Recognition of a Sphingopyxis SH3b domain by a helical minibinder

The site on this SH3b domain-containing protein from Sphingopyxis poses an awkward chemical problem. Its short strands and loops are rich in glycine, alanine and proline, which give a partner little side chain to grip, and among them lie arginines, whose charges need water or a polar partner. A binder must fit closely against both kinds of surface.

Target sequence: MLSMTTALALAMQTAAVPAPPACPAGLAAGSARIWVYSAPSAGARKTAKLRPGSPLFICNANAGWLYVLYRDRRHSCPGTAAGLDLRYTSTCASGWLPRHRVAIVSR

Starting binder, 74 residues: QNSLLSKYVREQYDYYRKKIEEVVKGNPDAKEAFEEFMEFIEELMKNGGKVSDKTIISILKLGVEIFKEWVKSN

Backbone model:
Amino acid sequence: MLSMTTALALAMQTAAVPAPPACPAGLAAGSARIWVYSAPSAGARKTAKLRPGSPLFICNANAGWLYVLYRDRRHSCPGTAAGLDLRYTSTCASGWLPRHRVAIVSR
Amino acid sequence: QNSLLSKYVREQYDYYRKKIEEVVKGNPDAKEAFEEFMEFIEELMKNGGKVSDKTIISILKLGVEIFKEWVKSN
Repeated sequence: MLSMTTALALAMQTAAVPAPPACPAGLAAGSARIWVYSAPSAGARKTAKLRPGSPLFICNANAGWLYVLYRDRRHSCPGTAAGLDLRYTSTCASGWLPRHRVAIVSR
Repeated sequence: QNSLLSKYVREQYDYYRKKIEEVVKGNPDAKEAFEEFMEFIEELMKNGGKVSDKTIISILKLGVEIFKEWVKSN
């Protein structure tokens, strides 16, 4: 090994993570509007209703449920199809949707 | 992306926008959702270097299927 600096540079090159963490973008999907739930359970309280085609950002998962963040009249939620930067999650409306009601936008 | 690819994406955008617009015609709720969806696509196209042309076209195609399914069921 030549030096600590050389080894560090090589490790950084091979382990580099390109962008800050972000929630991937998706679209609400299905044959009807979809309820947003307060918890990842069909028995949970329904807090909002989304239209198919509505953009959303997938920030967590629990079994067959996705935790989604989205824009509404009260929430700017400044995500794009590249995702939502985690620093702005508090600007979004949020809740849980069944996984099959979300179409993930892949890169 | 060269100018040929940019023109291709614009042509695909125009084609799919028109296609979805016809699908949601006469359904005010779906039309409002369509407008929100198209704003999202416009933002993508402005940031094209961050999202590939293939991804933009894939999202447009996905939109057609989503809106067709919704309108067919309502």

All structures and changes in binding described here are computed, not measured. Each round edits the reference, the best design so far, which is initially the starting binder. Edited residues always belong to the binder.

1. Phe37Asn+Asn74Ser. Phe37, in helix 2, lies against target Leu27, and the terminal Asn74 hydrogen-bonds to the backbone of target Ser31. The pair is predicted to render the binder much less sticky, and is dropped. No reliable complex emerges. Losing nonpolar cover over target Leu27 is a plausible cause, though neither edit is tested alone.

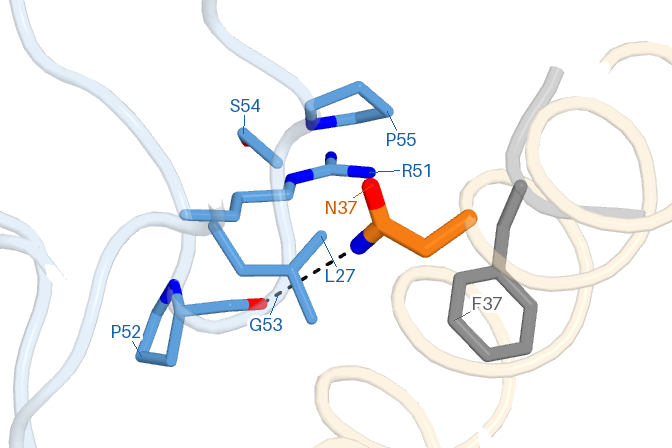
Phe37Asn near target Leu27 and Pro52, with the old side chain gray, the new one orange and target residues blue. In every panel, a dashed line is a polar contact in that particular model; the discussion ignores those that don't recur across predictions.

2. Phe67Leu. Phe67, in helix 3, rests on target Gly53. The predicted effect on binding is negative, and Phe67 stays. Leucine only grazes target Pro52 and Gly53, while binder Asp29 and Glu69 lose packing on target Arg51 and Ser31, respectively. A flat ring probably covers the exposed glycine backbone better than a branched chain.

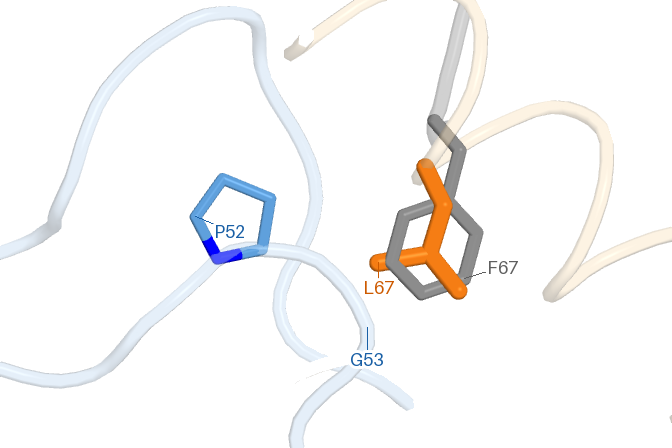
Phe67Leu beside target Pro52 and Gly53.

3. Glu36Gln+Glu43Asp. In helix 2, Glu36 leans on target Pro55, and Glu43 just reaches target Arg71 and Thr80. With these edits, predicted affinity falls sharply, and both are discarded. The binder's placement becomes uncertain. Removing one carboxylate and pulling another back may suit this arginine-bearing surface poorly.

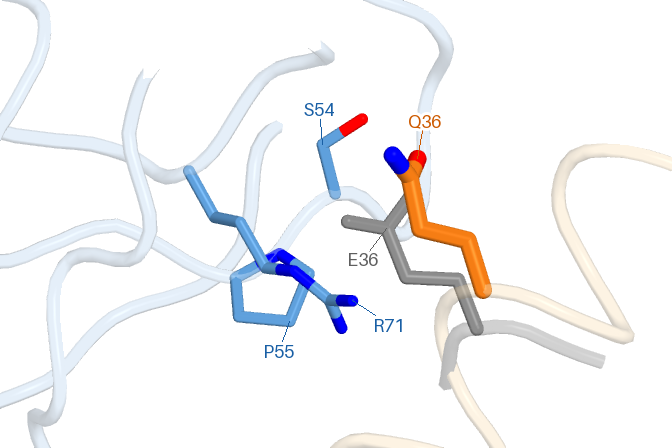
Glu36Gln with target Ser54, Pro55 and Arg71.

4. Glu36Arg. The same neighbor of target Pro55 now changes alone. The computed outcome is a loss of binding, so Glu36 remains. Arginine finds no lasting contact. Together with the preceding round, this suggests a preference for negative charge here.

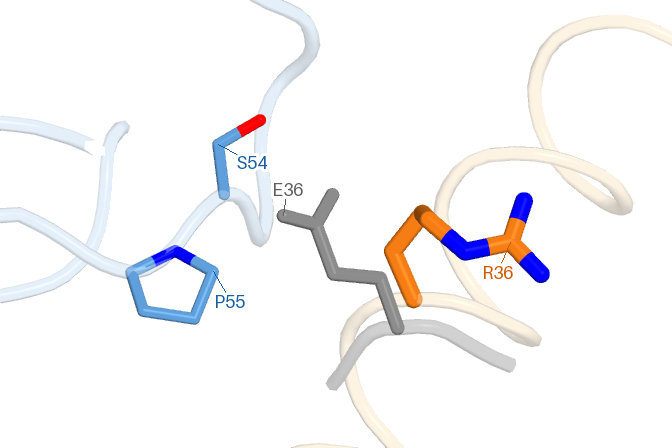
Glu36Arg beside target Ser54 and Pro55.

5. Leu62His. Leu62, in helix 3, sits against target Leu27 and Ala103. The edit is expected to make the binder far less sticky, and is rejected. No dependable binding arrangement remains, probably because histidine's polar ring gives up water without finding hydrogen-bond partners on this nonpolar patch.

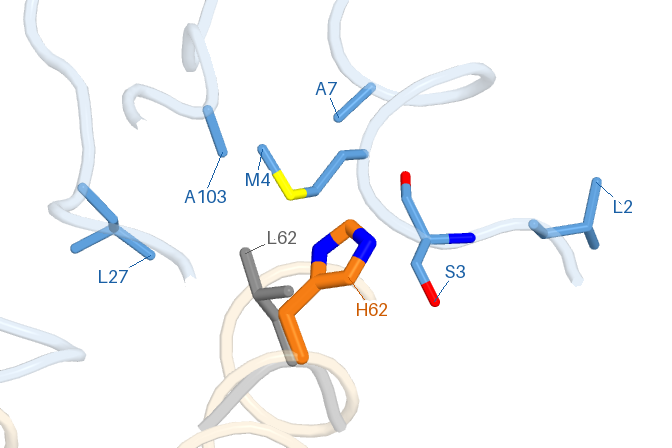
Leu62His with target residues including Leu27 and Ala103.

6. Val64Lys+Phe67Tyr. In helix 3, Val64 has no regular target contact, while Phe67 covers target Gly53. The modelled effect is strongly negative, and the reference stands. The complex is poorly defined. The added hydroxyl may crowd the target backbone, or lysine may disturb the binder's own packing.

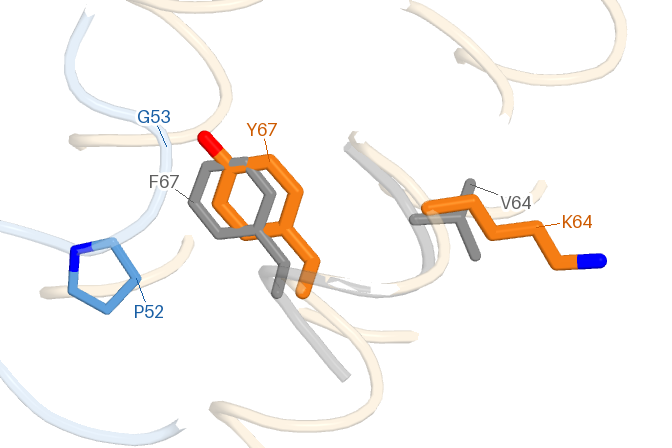
Phe67Tyr and Val64Lys, with target Pro52 and Gly53.

7. Phe40Ile+Trp70Gln. Phe40, in helix 2, spans target Pro55, Phe57, Thr80 and Ala81; Trp70, in helix 3, lies on target Arg51 and Pro52. With this pair, predicted affinity drops steeply, and both rings are retained. The variant has no convincing placement. Aromatic faces pack well against proline, and removing both probably costs too much contact.

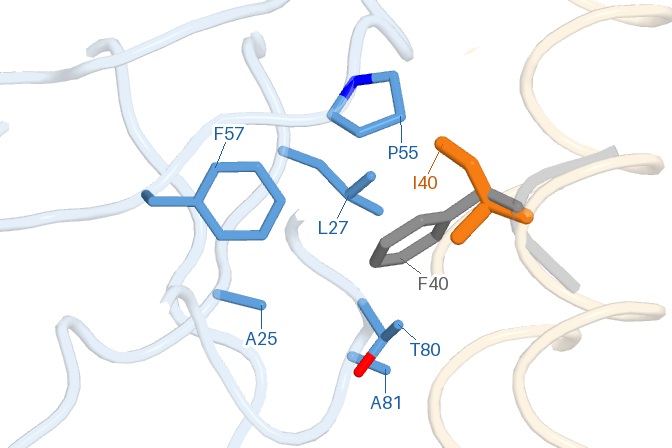
Phe40Ile, overlaid on the earlier design's pose, with target Pro55, Phe57, Thr80 and Ala81.

8. Asn47Glu+Ile59Phe. Asn47, in the loop after helix 2, makes no persistent target contact; Ile59, in helix 3, meets target Val105. The predicted outcome is a gain in binding, and this variant becomes the reference. Phe59 reaches target Ala25, Leu27 and Ala81 as well as Val105, while Glu47 brushes target Thr80. Binder Glu36 gains a salt bridge to target Arg51, on which binder Asp29 stops packing. The ring's wider reach is a likely contributor, although the edits arrive together.

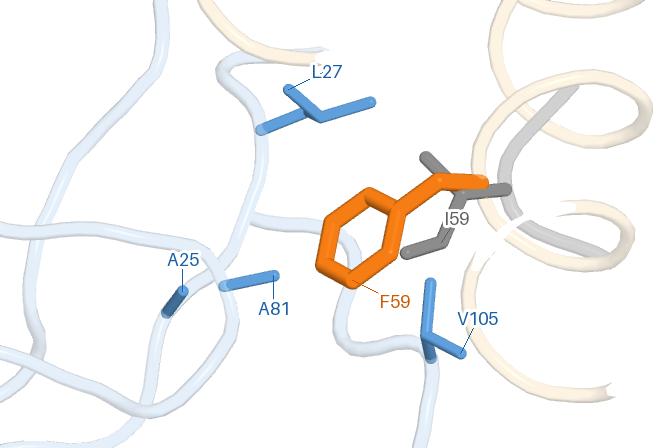
Ile59Phe among target Ala25, Leu27, Ala81 and Val105.

9. Phe59Val. The ring bridging target Ala25, Leu27, Ala81 and Val105 is replaced, with Glu47 left in place. The binder is predicted to become less sticky, so Phe59 is kept. Valine, like the original isoleucine, reaches only target Val105. This position appears to need size as well as hydrophobicity.

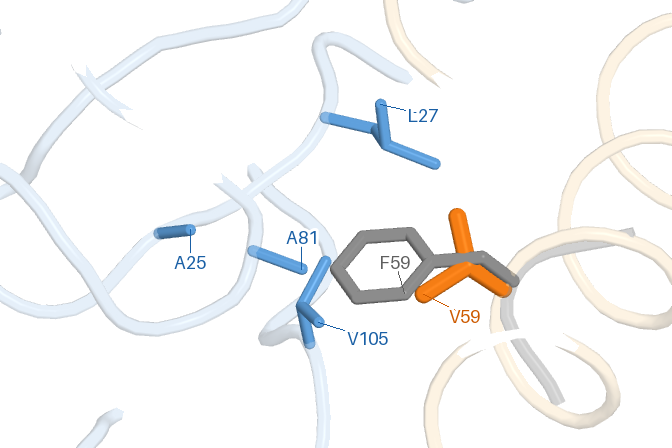
Phe59Val among target Ala25, Leu27, Ala81 and Val105.

10. Asp29Phe+Ser73Ile. Asp29, in helix 2, forms salt bridges with target Arg33 and Arg51; Ser73, ending helix 3, touches target Ser31. The computed effect is severely negative, and neither edit is kept. The binder finds no assured position. Phenylalanine cannot replace the charge pairing, and isoleucine may crowd the target loop.

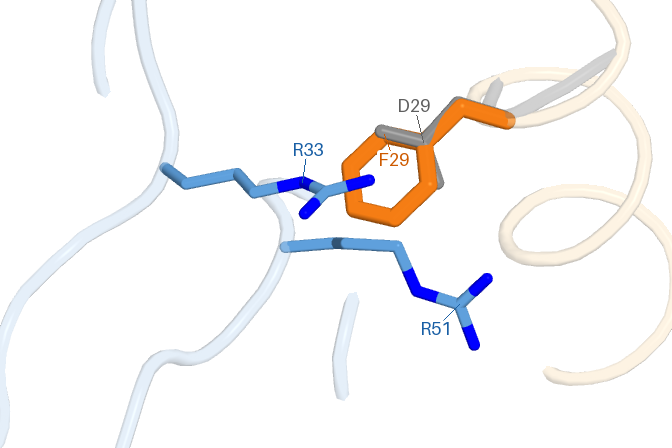
Asp29Phe, overlaid on the earlier design's pose, with target Arg33 and Arg51.

11. Ser58Phe+Asn74His. Ser58, in helix 3, lightly touches target Val105, and Asn74 bonds to the backbone of target Ser31. With these edits, expected affinity falls a long way, and the reference is unchanged. No trustworthy complex forms in the model. Either ring could be too bulky for its place.

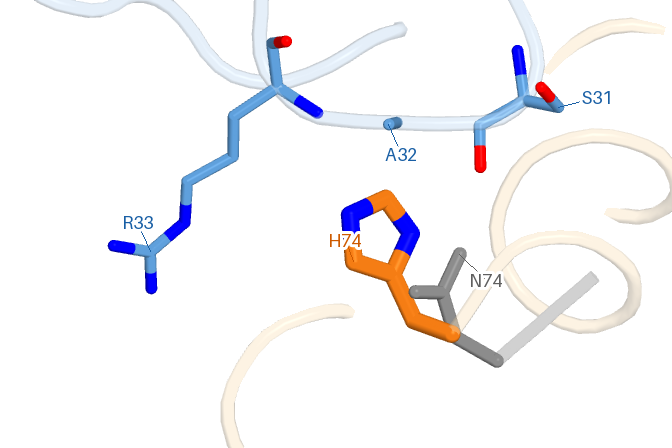
Asn74His, overlaid on the earlier design's pose, with target Ser31, Ala32 and Arg33.

12. Glu47Ser+Ile66Leu. Glu47 skims target Thr80, while Ile66, in helix 3, nestles against target Leu27, Ala29 and Pro52. The predicted outcome is a large loss of binding, and the pair is set aside. The docking becomes uncertain. Leucine has isoleucine's size but branches farther out, which may spoil a close fit; the loop edit could also contribute.

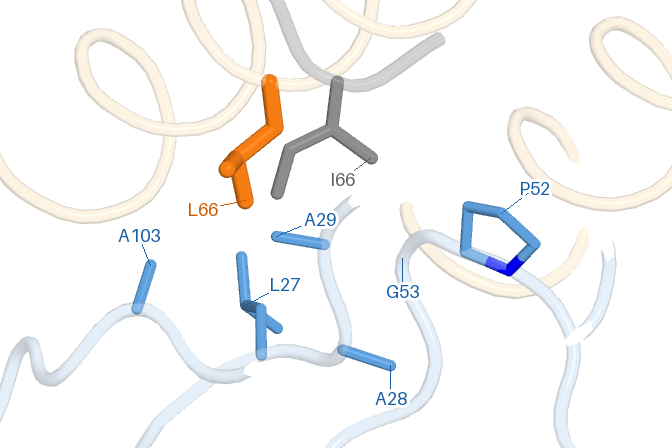
Ile66Leu near target Leu27, Ala29 and Pro52.

13. Asp29Tyr+Ser73Gln. These edits revisit the partner of target Arg33 and Arg51 and the neighbor of target Ser31. They are predicted to leave the binder much less sticky, and are not adopted. Again no reliable complex emerges. More polar replacements do not rescue the loss seen in round 10, consistent with a need for the carboxylate, a small residue at 73, or both.

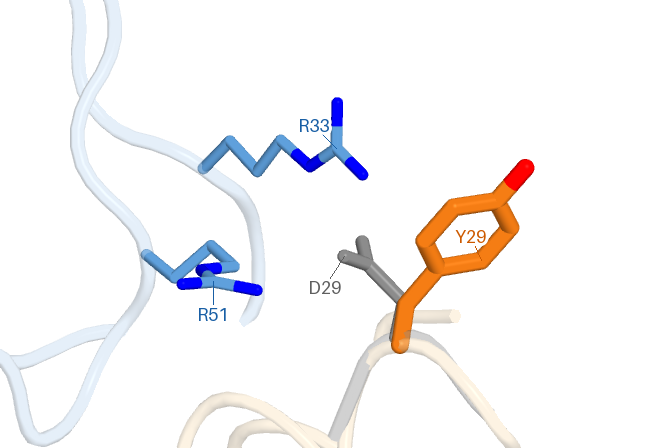
Asp29Tyr, overlaid on the earlier design's pose, with target Arg33 and Arg51.

14. Glu43Asn+Asn74Gln. In the current reference, Glu43 forms a salt bridge with target Arg71, and Asn74 retains its hydrogen bond to target Ser31. The predicted effect is positive, and the variant becomes the reference. Asn43 has no stable target contact, and Gln74 only grazes target Ser31. These contacts do not explain the gain, but they suggest that neither polar link is essential.

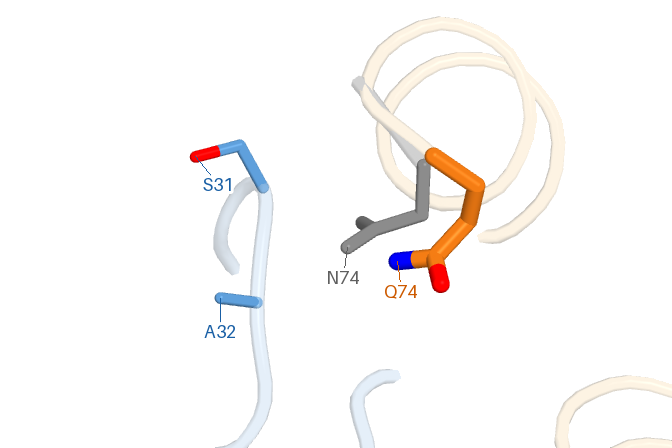
Asn74Gln beside target Ser31 and Ala32.

15. Ser58Arg. Ser58 now rests against target Val105. With this edit, computed affinity falls markedly, and serine stays. Arginine still meets target Val105, so lost contact is not the explanation. Bulk may be unwelcome, as the phenylalanine variant also hints, and positive charge could be repelled by target Arg107.

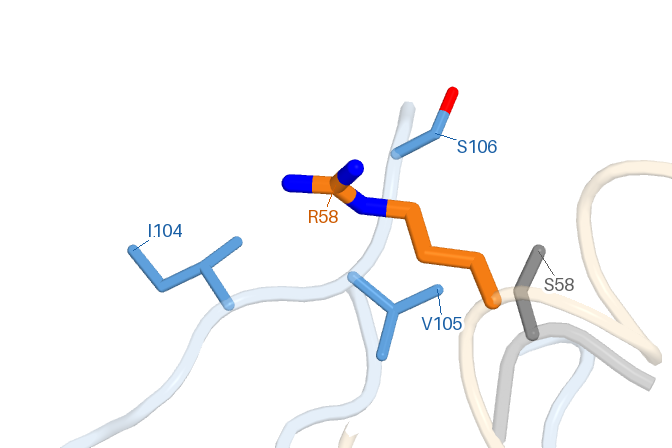
Ser58Arg beside target Ile104, Val105 and Ser106.

16. Phe37Thr+Phe40Tyr. Phe37 covers target Leu27, and Phe40 spans target Pro55, Phe57, Thr80 and Ala81. The expected outcome is a heavy loss of binding, and both phenylalanines remain. The variant lacks a credible placement. Threonine probably leaves target Leu27 poorly covered, and tyrosine's hydroxyl may lack a partner; their shares cannot be separated.

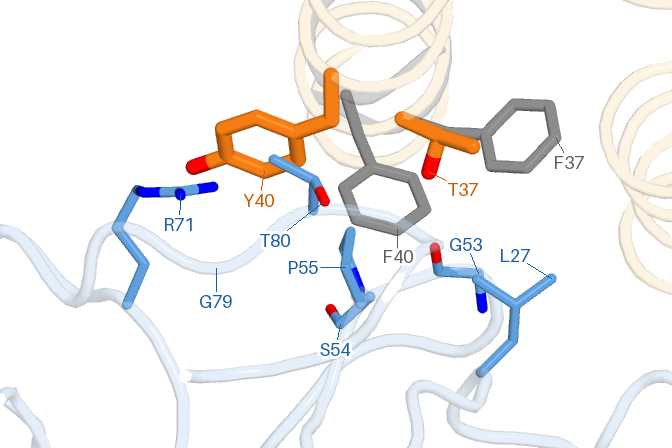
Phe40Tyr and Phe37Thr, overlaid on the earlier design's pose, with target residues including Leu27, Pro55 and Thr80.

17. Leu44Ser. Leu44, late in helix 2, lies against target Ala81. The edit is predicted to render the binder much stickier, and it enters the reference. Ser44 keeps that contact and adds a hydrogen bond to the backbone of target Ala81. Binder Phe40, Val51 and Phe59 gain contacts with target Ala25, Ala81 and Gly26, respectively. The smaller side chain probably lets the surfaces close while satisfying an exposed backbone group.

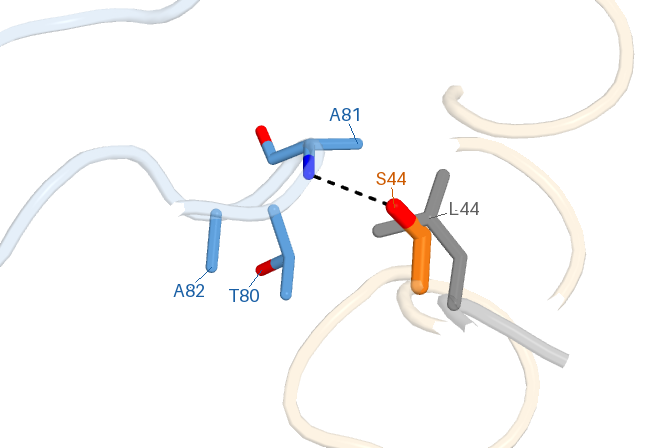
Leu44Ser beside target Thr80, Ala81 and Ala82.

The best design carries Glu43Asn+Leu44Ser+Asn47Glu+Ile59Phe+Asn74Gln. It is predicted to bind far better than the starting binder, with a confidently modelled interface.

Final sequence: QNSLLSKYVREQYDYYRKKIEEVVKGNPDAKEAFEEFMEFIENSMKEGGKVSDKTIISFLKLGVEIFKEWVKSQ

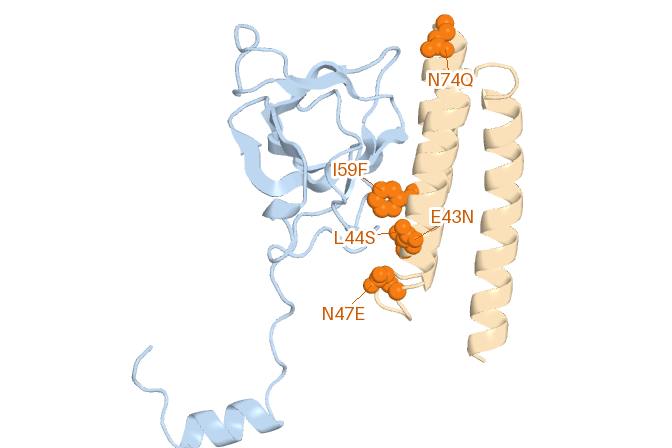
The final complex, with the target pale blue, the binder pale orange and side chains that differ from the start as orange spheres.

The predictions favor a closely fitted nonpolar center. Binder Phe37, Phe59, Leu62 and Ile66 surround target Leu27, while binder Phe40, Phe67 and Trp70 lay aromatic faces on target Pro55, Gly53 and Pro52, respectively. Single edits support rings at 59 and 67 and a nonpolar side chain at 62; evidence for the others comes from paired edits.

At the margins, the predictions favor carboxylates at binder 36 and probably 29, on the side near target Arg33 and Arg51, and a small hydrogen-bonding residue at 44 against the backbone of target Ala81. Serine suits 58, and neutral amides are accommodated at 43 and 74. The changes to avoid are shrinking the central rings, putting polar groups against target Leu27, and placing arginine at binder 36 or 58.